# Shaping a minibinder for an ACB domain-containing protein

The target is an ACB domain-containing protein from Allacma fusca.

Target sequence: MGLREEFEEAVKAIQALPKDGPYQATNDEKLKFYGWFKQATEGKCTTEKPAFYNVIGRAKWNAWNDLGDMSAEECMRLYLDEYANVRKIADGLAPAS

Starting binder: SLAEEVLKLIEEAKKYKYFDAKPFYKLYRKYRNSPEAREEGLKALKEMLKNVLKQLKEMEKNNQ

Here is the predicted structure of the unmutated complex.
Amino acid sequence: MGLREEFEEAVKAIQALPKDGPYQATNDEKLKFYGWFKQATEGKCTTEKPAFYNVIGRAKWNAWNDLGDMSAEECMRLYLDEYANVRKIADGLAPAS
Amino acid sequence: SLAEEVLKLIEEAKKYKYFDAKPFYKLYRKYRNSPEAREEGLKALKEMLKNVLKQLKEMEKNNQ
């Protein structure tokens, strides 16, 4: 199975995780997944920085924009690496954070 | 006072990781030092900070 197919499956799996399950994402972790996903699917951030009073929008924008010139392949690999940790927690093989 | 209320909201928001206080202090100083804009400016800033705190609390609560 290729890198892109694995990545796409991990994205679906993250979206399908139960909200009341053992895995409870921190904001930092959600933002990392968001940034890697955006870079892998849309490339380098080209949108304007949101206004300073849009806290959620700025956090998302920073998570994407801070990746700089990181390749789509590296973003997919980082997504998959972090998803492996999520799976361990969701399956009860590692302590929740 | 309205000025004290704004500062209190800024200090509360500073407890959150994703809060950037610099632009809010800049607006506070701007409005505090402008007699003709002070009341309306600080009132608008207060409402803005209330919304900012709502966003910060939602981020903590929902783990988005």

Every structure and every effect on binding here is a computed prediction, not a measurement.

## The third helix and its neighbours

Would you call binding increased, decreased or unchanged by p.Leu56Tyr + p.Asn62Glu? Greatly decreased, in the prediction, so the starting design remains the incumbent, our best so far. Binder Tyr56 rests against target Val55, as leucine did. In the binder's tail, Glu62 trades a backbone hydrogen bond to target Lys30 for a salt bridge with target Lys60, while binder Met59 loses its backbone bond to target Asn27. Evidently a new salt bridge guarantees nothing.

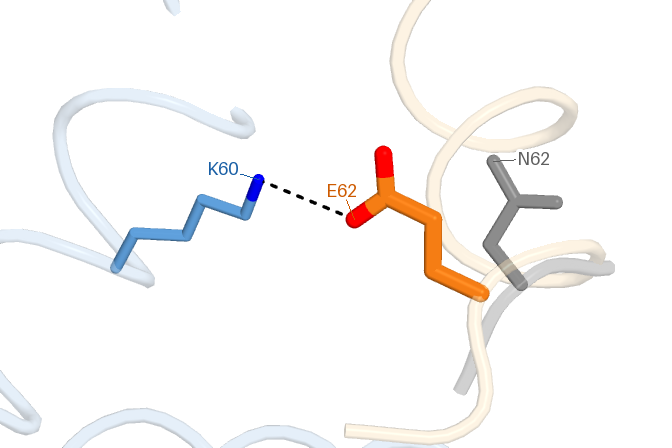
Replacement p.Asn62Glu near target Lys60, with the old binder laid onto the new pose (old side chain gray, new orange, target residues blue). Here and below, any dashes link polar atoms that lie close in one sampled model; the text goes by what most predictions agree on, which may be fewer bonds.

Should we expect p.Met48Arg + p.Gln55Lys to boost binding? No, expect a steep decline. In the binder's third helix, Met48 lay against target Phe52 and Tyr53, and Gln55 hydrogen-bonded to the backbone of target Tyr53, Val55 and Ile56. The variant cannot be placed reliably, perhaps because added positive charges suit this greasy surface poorly.

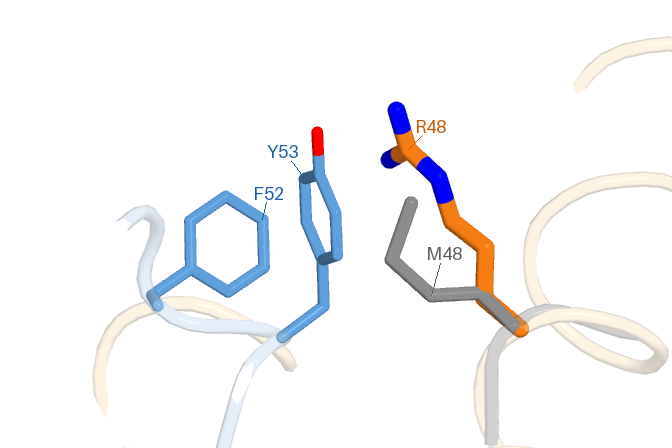
Replacement p.Met48Arg, laid onto the earlier pose, beside target Phe52 and Tyr53.

How does p.Lys17Tyr + p.Pro23Ala stack up against the incumbent? Behind it in predicted binding. Binder Ala23 keeps proline's contact with target Phe52, but Tyr17, in a binder loop, gives up the salt bridge to target Asp28 and finds no steady partner. Contacts gained elsewhere apparently fail to compensate.

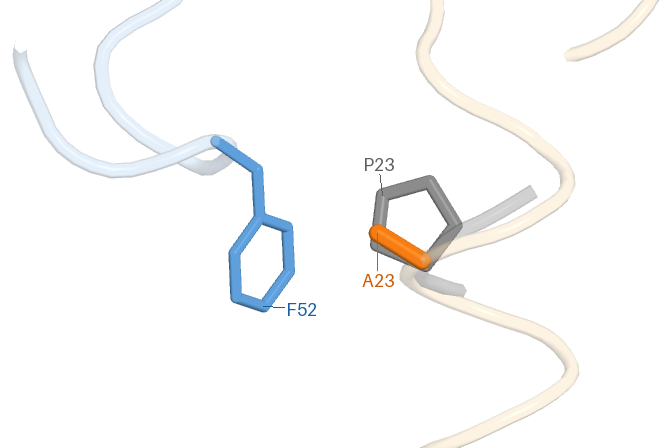
Replacement p.Pro23Ala beside target Phe52.

## Around target Asn27, Lys30 and Leu31

What happens to binding with p.Met59Tyr + p.Asn62Glu? It is predicted to go up, and both replacements are carried forward. Binder Met59, late in the third helix, touched target Asn27 and Ile56; tyrosine also reaches Lys30, Leu31 and Lys60, and its backbone bond moves from Asn27 to Lys30. Binder Glu62 retains a backbone bond to target Lys30. The broad ring plausibly fills this patch better, though the replacements are not tested apart.

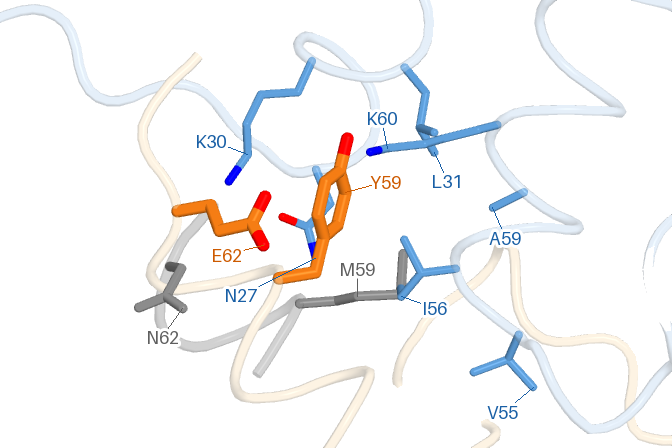
Replacements p.Met59Tyr + p.Asn62Glu with target Asn27, Lys30, Leu31, Ile56 and Lys60.

Is the p.Gln55Glu + p.Tyr59Met + p.Glu60Met variant a weaker or stronger partner? Much weaker, as modelled. Binder Glu55 touches target Ile56 but loses glutamine's bonds to the target backbone; unlike an amide, a carboxylate cannot donate hydrogen bonds. Binder Met59 lets go of target Lys30 and Lys60, while binder position 60 remains peripheral.

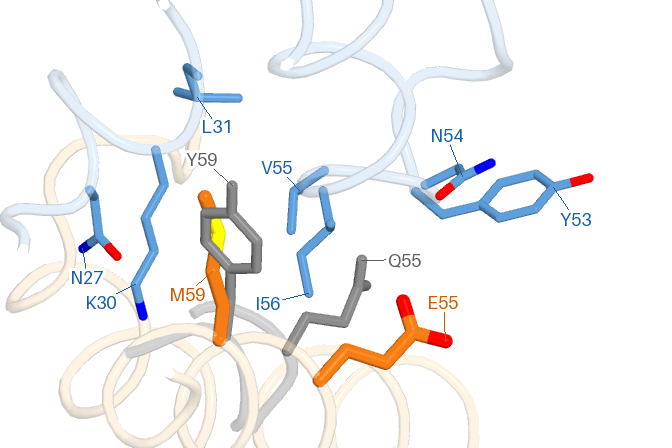
Replacements p.Gln55Glu + p.Tyr59Met with target Asn27, Lys30, Tyr53, Val55 and Ile56.

Does p.Asp20Gly + p.Tyr59His leave binding increased, decreased or unchanged? Sharply decreased, by prediction. The binder's loop loses the salt bridge from Asp20 to target Arg58. Binder His59 hydrogen-bonds to target Asn27 and keeps Ile56, but its smaller ring misses Lys30, Leu31 and Lys60. Either loss could matter.

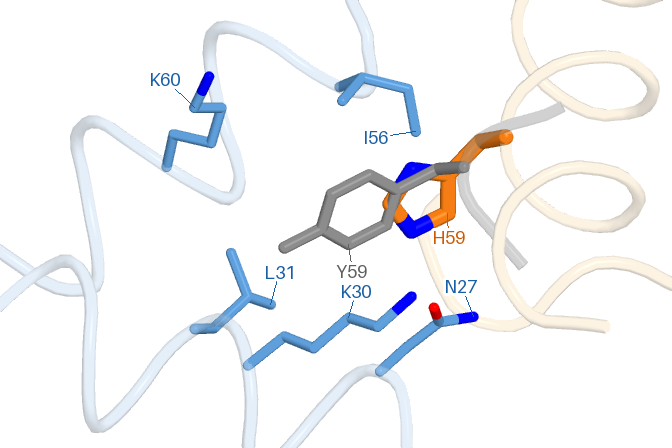
Replacement p.Tyr59His with target Asn27, Lys30, Leu31, Ile56 and Lys60.

Is a boost likely from p.Lys61Gln + p.Glu62Tyr? No, expect a large decline. Binder position 61 has no steady partner either way, and Tyr62 only grazes target Lys30, where glutamate made a backbone bond. Binder Tyr18 and Phe19 also lose contacts while others form with target Tyr53, suggesting that a tail replacement can be felt across the interface.

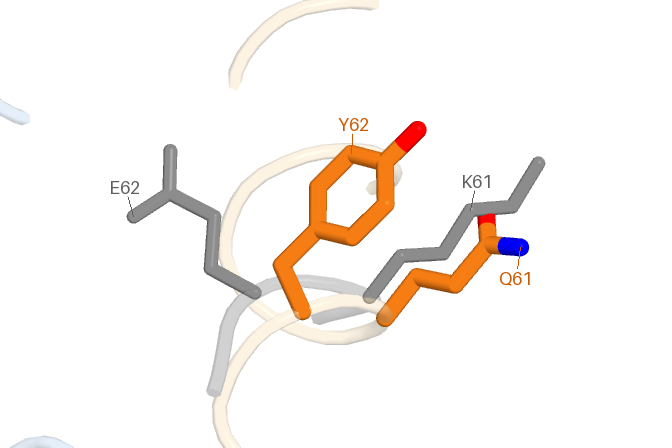
Replacements p.Lys61Gln + p.Glu62Tyr, with the old binder laid onto the new pose and no target residue close enough to draw.

Where does p.Tyr18Arg + p.Val52Glu stand against the incumbent? Far behind in computed binding. Binder Tyr18 lay among target Asn27, Leu31, Ile56 and Ala59, and binder Val52 against target Val55. No dependable pose emerges, so we can only infer that these largely nonpolar contacts tolerate the charged pair badly.

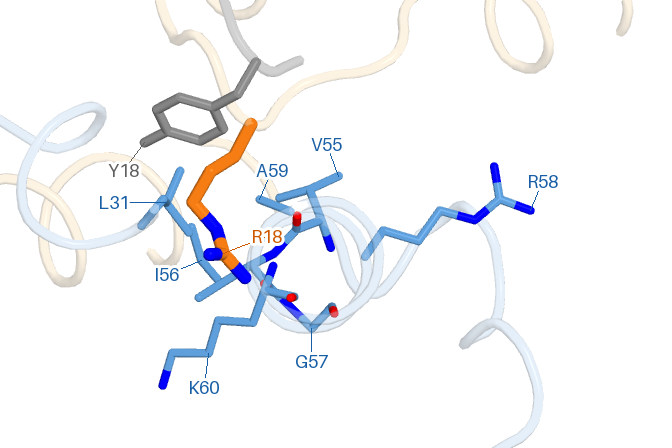
Replacement p.Tyr18Arg, laid onto the earlier pose, near target Leu31, Ile56 and Ala59.

What becomes of binding with p.Arg32Lys + p.Met48Arg + p.Tyr59Met? It is predicted to go down. Binder position 32 has no steady contact before or after. The pose shifts, binder Arg48 keeps target Tyr53 but loses Phe52, and binder Met59 retains only target Ile56 and a backbone bond to Asn27. Reduced packing is a plausible cause.

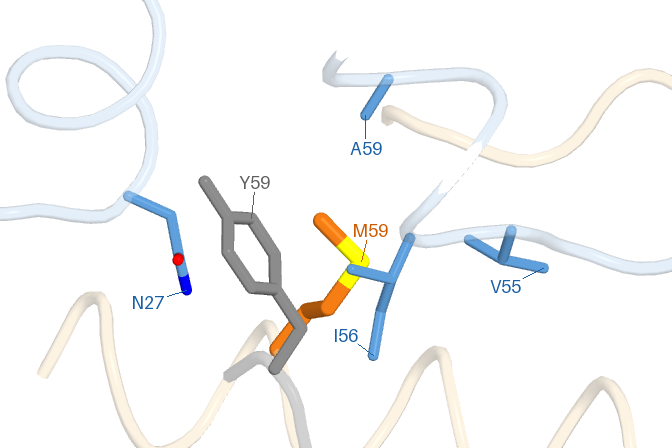
Replacement p.Tyr59Met near target Asn27, Val55, Ile56 and Ala59, with the old binder laid onto the new pose.

Does p.Asp20Asn + p.Tyr59Asp make a weaker or stronger partner? Far weaker, the prediction suggests. Binder Asn20 has aspartate's shape without its charge, and the bridge to target Arg58 disappears. Binder Asp59 hydrogen-bonds to target Asn27 and touches Ile56, but abandons Lys30, Leu31 and Lys60, much as histidine did.

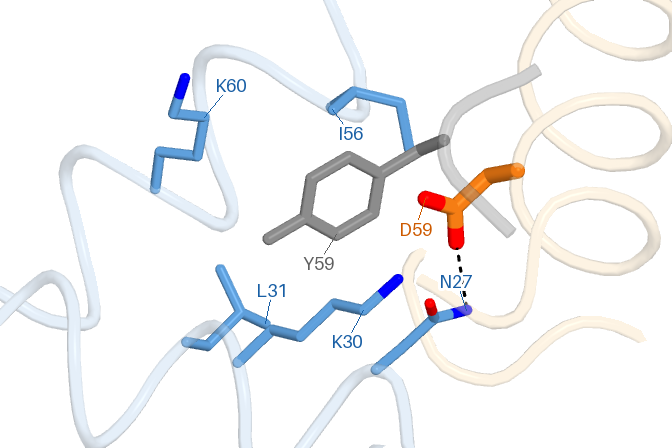
Replacement p.Tyr59Asp with target Asn27, Lys30, Leu31, Ile56 and Lys60.

## The target's ridge from Phe52 to Ile56

Is binding increased, decreased or unchanged by p.Leu56Phe + p.Glu62Tyr? Increased, as computed, and this variant becomes the incumbent. Binder Phe56 covers target Ile56 as well as Val55, and binder Tyr62 keeps the backbone bond to target Lys30. Binder Tyr18 switches its hydrogen bond from target Asn27 to Asp28. Tyr62 appeared in a losing step, so the added packing of Phe56 is the likelier help, though this step does not isolate it.

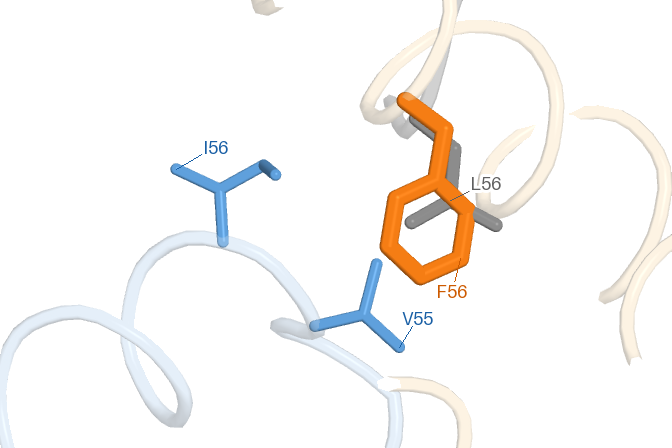
Replacement p.Leu56Phe beside target Val55 and Ile56.

Should p.Phe24Lys + p.Glu60Asp boost binding? No, a severe decline is expected. Phe24, in the binder's second helix, sat against target Phe52 and Tyr53, whereas binder Glu60 only brushed target Asn27 and Lys30. The variant's placement is uncertain, but putting a charge into that aromatic cluster is the more obvious suspect.

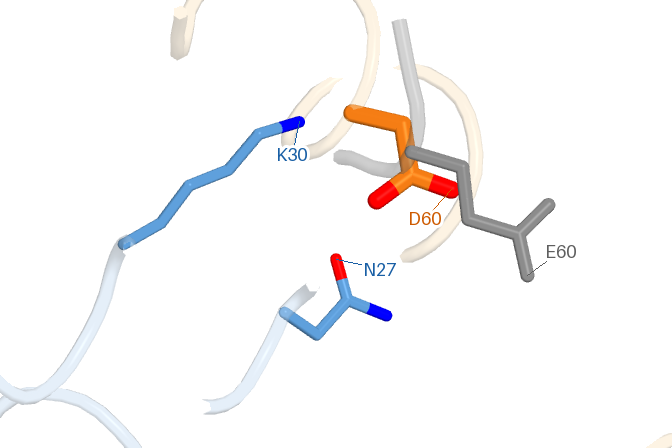
Replacement p.Glu60Asp near target Asn27 and Lys30.

How does p.Met48Ile + p.Phe56Asp + p.Glu60Ala compare with the incumbent? Its modelled binding falls far behind. Binder Ile48 loses target Phe52 and scarcely reaches Tyr53; binder Asp56 loses target Val55 and only skims Ile56. Binder position 60 stays marginal. The pose shifts and binder Tyr18 and Tyr59 lose hydrogen bonds, perhaps because the ridge no longer steadies the helix.

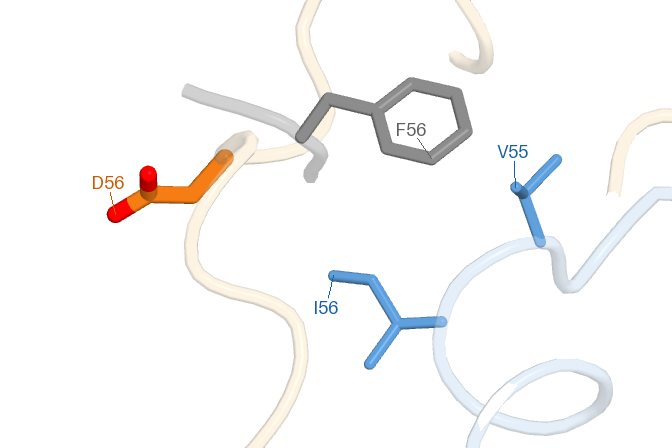
Replacement p.Phe56Asp beside target Val55 and Ile56.

## The loop facing target Asp28 and Arg58

What happens to binding under p.Lys17Glu + p.Lys61Asn? It is predicted to drop steeply. Binder Glu17 puts a negative charge beside target Asp28, where lysine formed a salt bridge. Binder position 61 hardly meets the target in either form, so attraction turned to repulsion is the natural reading.

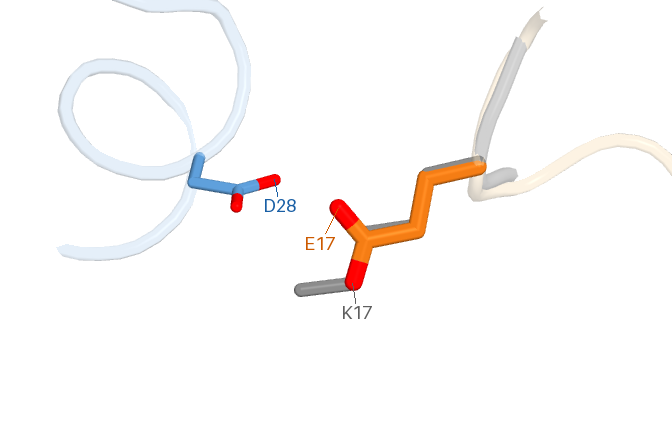
Replacement p.Lys17Glu beside target Asp28.

Is p.Tyr18Phe + p.Gln55Met + p.Tyr62Phe a weaker or stronger partner? Much weaker, by computation. Binder Phe18 preserves the ring's packing but, lacking a hydroxyl, makes no hydrogen bond to target Asp28. Binder Met55 still touches target Val55 but forfeits glutamine's bonds to the target backbone. Binder Phe62 keeps its backbone bond to target Lys30. With packing preserved, the missing polar contacts probably explain the fall.

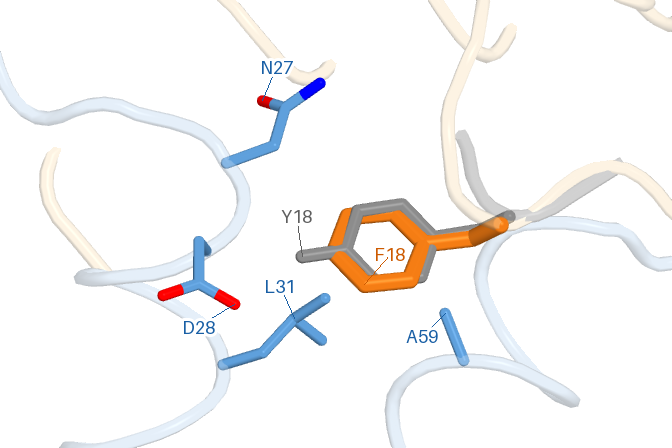
Replacement p.Tyr18Phe with target Asn27, Asp28, Leu31 and Ala59.

How would you classify binding after p.Tyr18Glu + p.Gln55Glu: increased, decreased or unchanged? Decreased, in the prediction. Binder Glu18 still meets target Leu31 and Ala59 but loses Asn27 and Asp28, and binder Glu55 no longer bonds to the target backbone. The contacts do not explain why this costs less than the previous step.

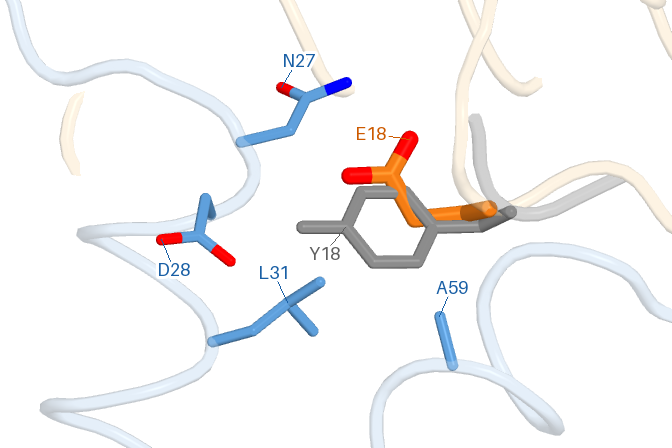
Replacement p.Tyr18Glu with target Asn27, Asp28, Leu31 and Ala59.

Can we expect a boost from p.Asp20Asn + p.Met48Val + p.Glu60Arg? No, expect a heavy decline. Binder Asn20 again forfeits the salt bridge to target Arg58, and the short binder Val48 loses target Phe52 and nearly all touch with Tyr53. Binder Arg60 gains a backbone bond to target Lys30, apparently too little in return.

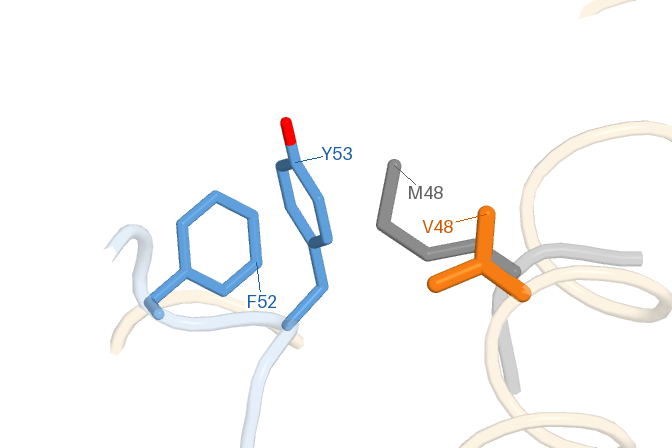
Replacement p.Met48Val near target Phe52 and Tyr53.

## The binder's tail

How does p.Tyr59Phe + p.Lys61Ala + p.Asn63Gln stack up against the incumbent? Ahead in predicted binding, so all three are kept. Binder Phe59 retains tyrosine's partners except target Lys60, and binder Ala61 gives up only a glancing contact. Where binder Asn63 merely brushed the surface, the longer Gln63 settles against target Lys19, Gln24 and Ala25 and bonds to the Ala25 backbone. Binder Glu60 adds a backbone bond to target Lys30. A better seated tail may explain the gain, though no single replacement can be credited.

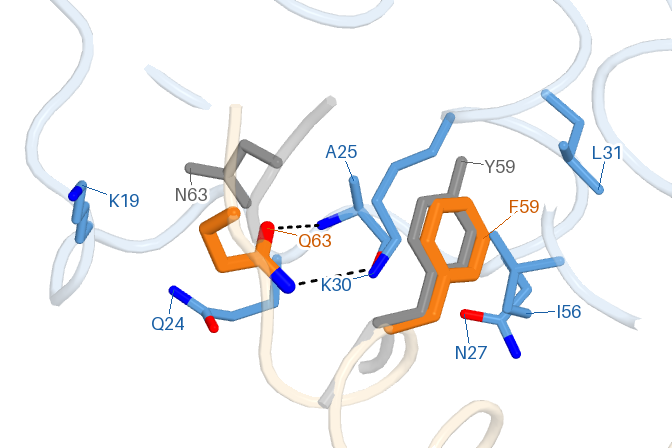
Replacements p.Tyr59Phe + p.Asn63Gln with target Lys19, Gln24, Ala25, Asn27, Lys30, Leu31 and Ile56.

What does binding do with p.Lys17Val + p.Gln63Met? It is expected to fall a long way. Binder Val17 touches target Asp28 and Leu31 but cannot form the salt bridge, and binder Met63 loses the bond to target Ala25 along with its close packing. Binder Tyr18 also loses its bond to target Asp28. Nonpolar side chains seem poor substitutes at these polar edges.

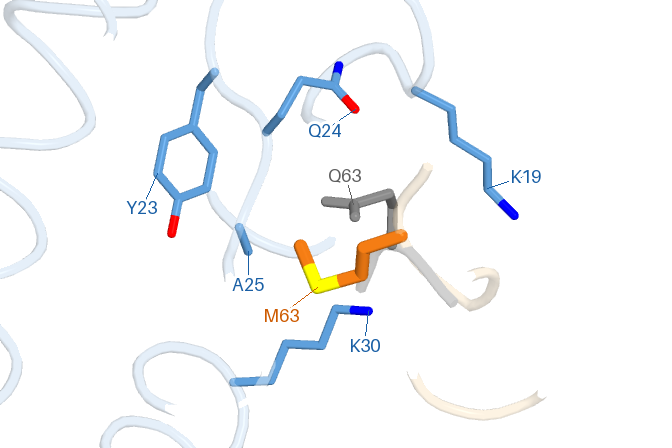
Replacement p.Gln63Met near target Lys19, Tyr23, Gln24, Ala25 and Lys30.

## The whole interface

The best design carries p.Leu56Phe + p.Met59Phe + p.Lys61Ala + p.Asn62Tyr + p.Asn63Gln. Its predicted binding is far better than the starting design's, and its interface is modelled with confidence.

Final binder: SLAEEVLKLIEEAKKYKYFDAKPFYKLYRKYRNSPEAREEGLKALKEMLKNVLKQFKEFEAYQQ

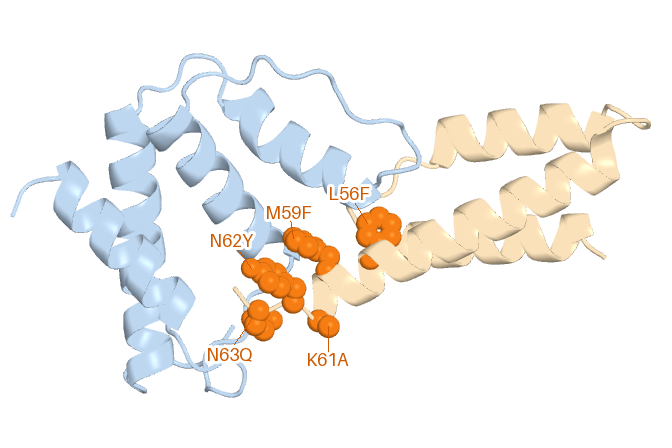
The final complex, with the target pale blue, the binder pale orange and side chains that differ from the start as orange spheres.

So what does this target want? Because replacements always come in groups, each preference is an inference. The predictions favor nonpolar cover for the target's ridge: binder Pro23, Phe24, Leu27 and Met48 around target Phe52 and Tyr53, and binder Val52 and Phe56 at target Val55 and Ile56. They favor phenylalanine or tyrosine at binder position 59, spanning target Asn27, Lys30, Leu31 and Ile56.

They also favor precise polar partners: binder Lys17 and the Tyr18 hydroxyl for target Asp28, binder Asp20 for target Arg58, and glutamines at binder positions 55 and 63 for the target's backbone. Binder position 62 bonds through its backbone and shows no clear side-chain preference.

The predictions argue against charges on the ridge, shorter branched residues at binder position 48, small polar ones at 59, and removing or reversing the charges at 17 and 20. Even a replacement that preserves packing looks risky when it gives up a hydrogen bond.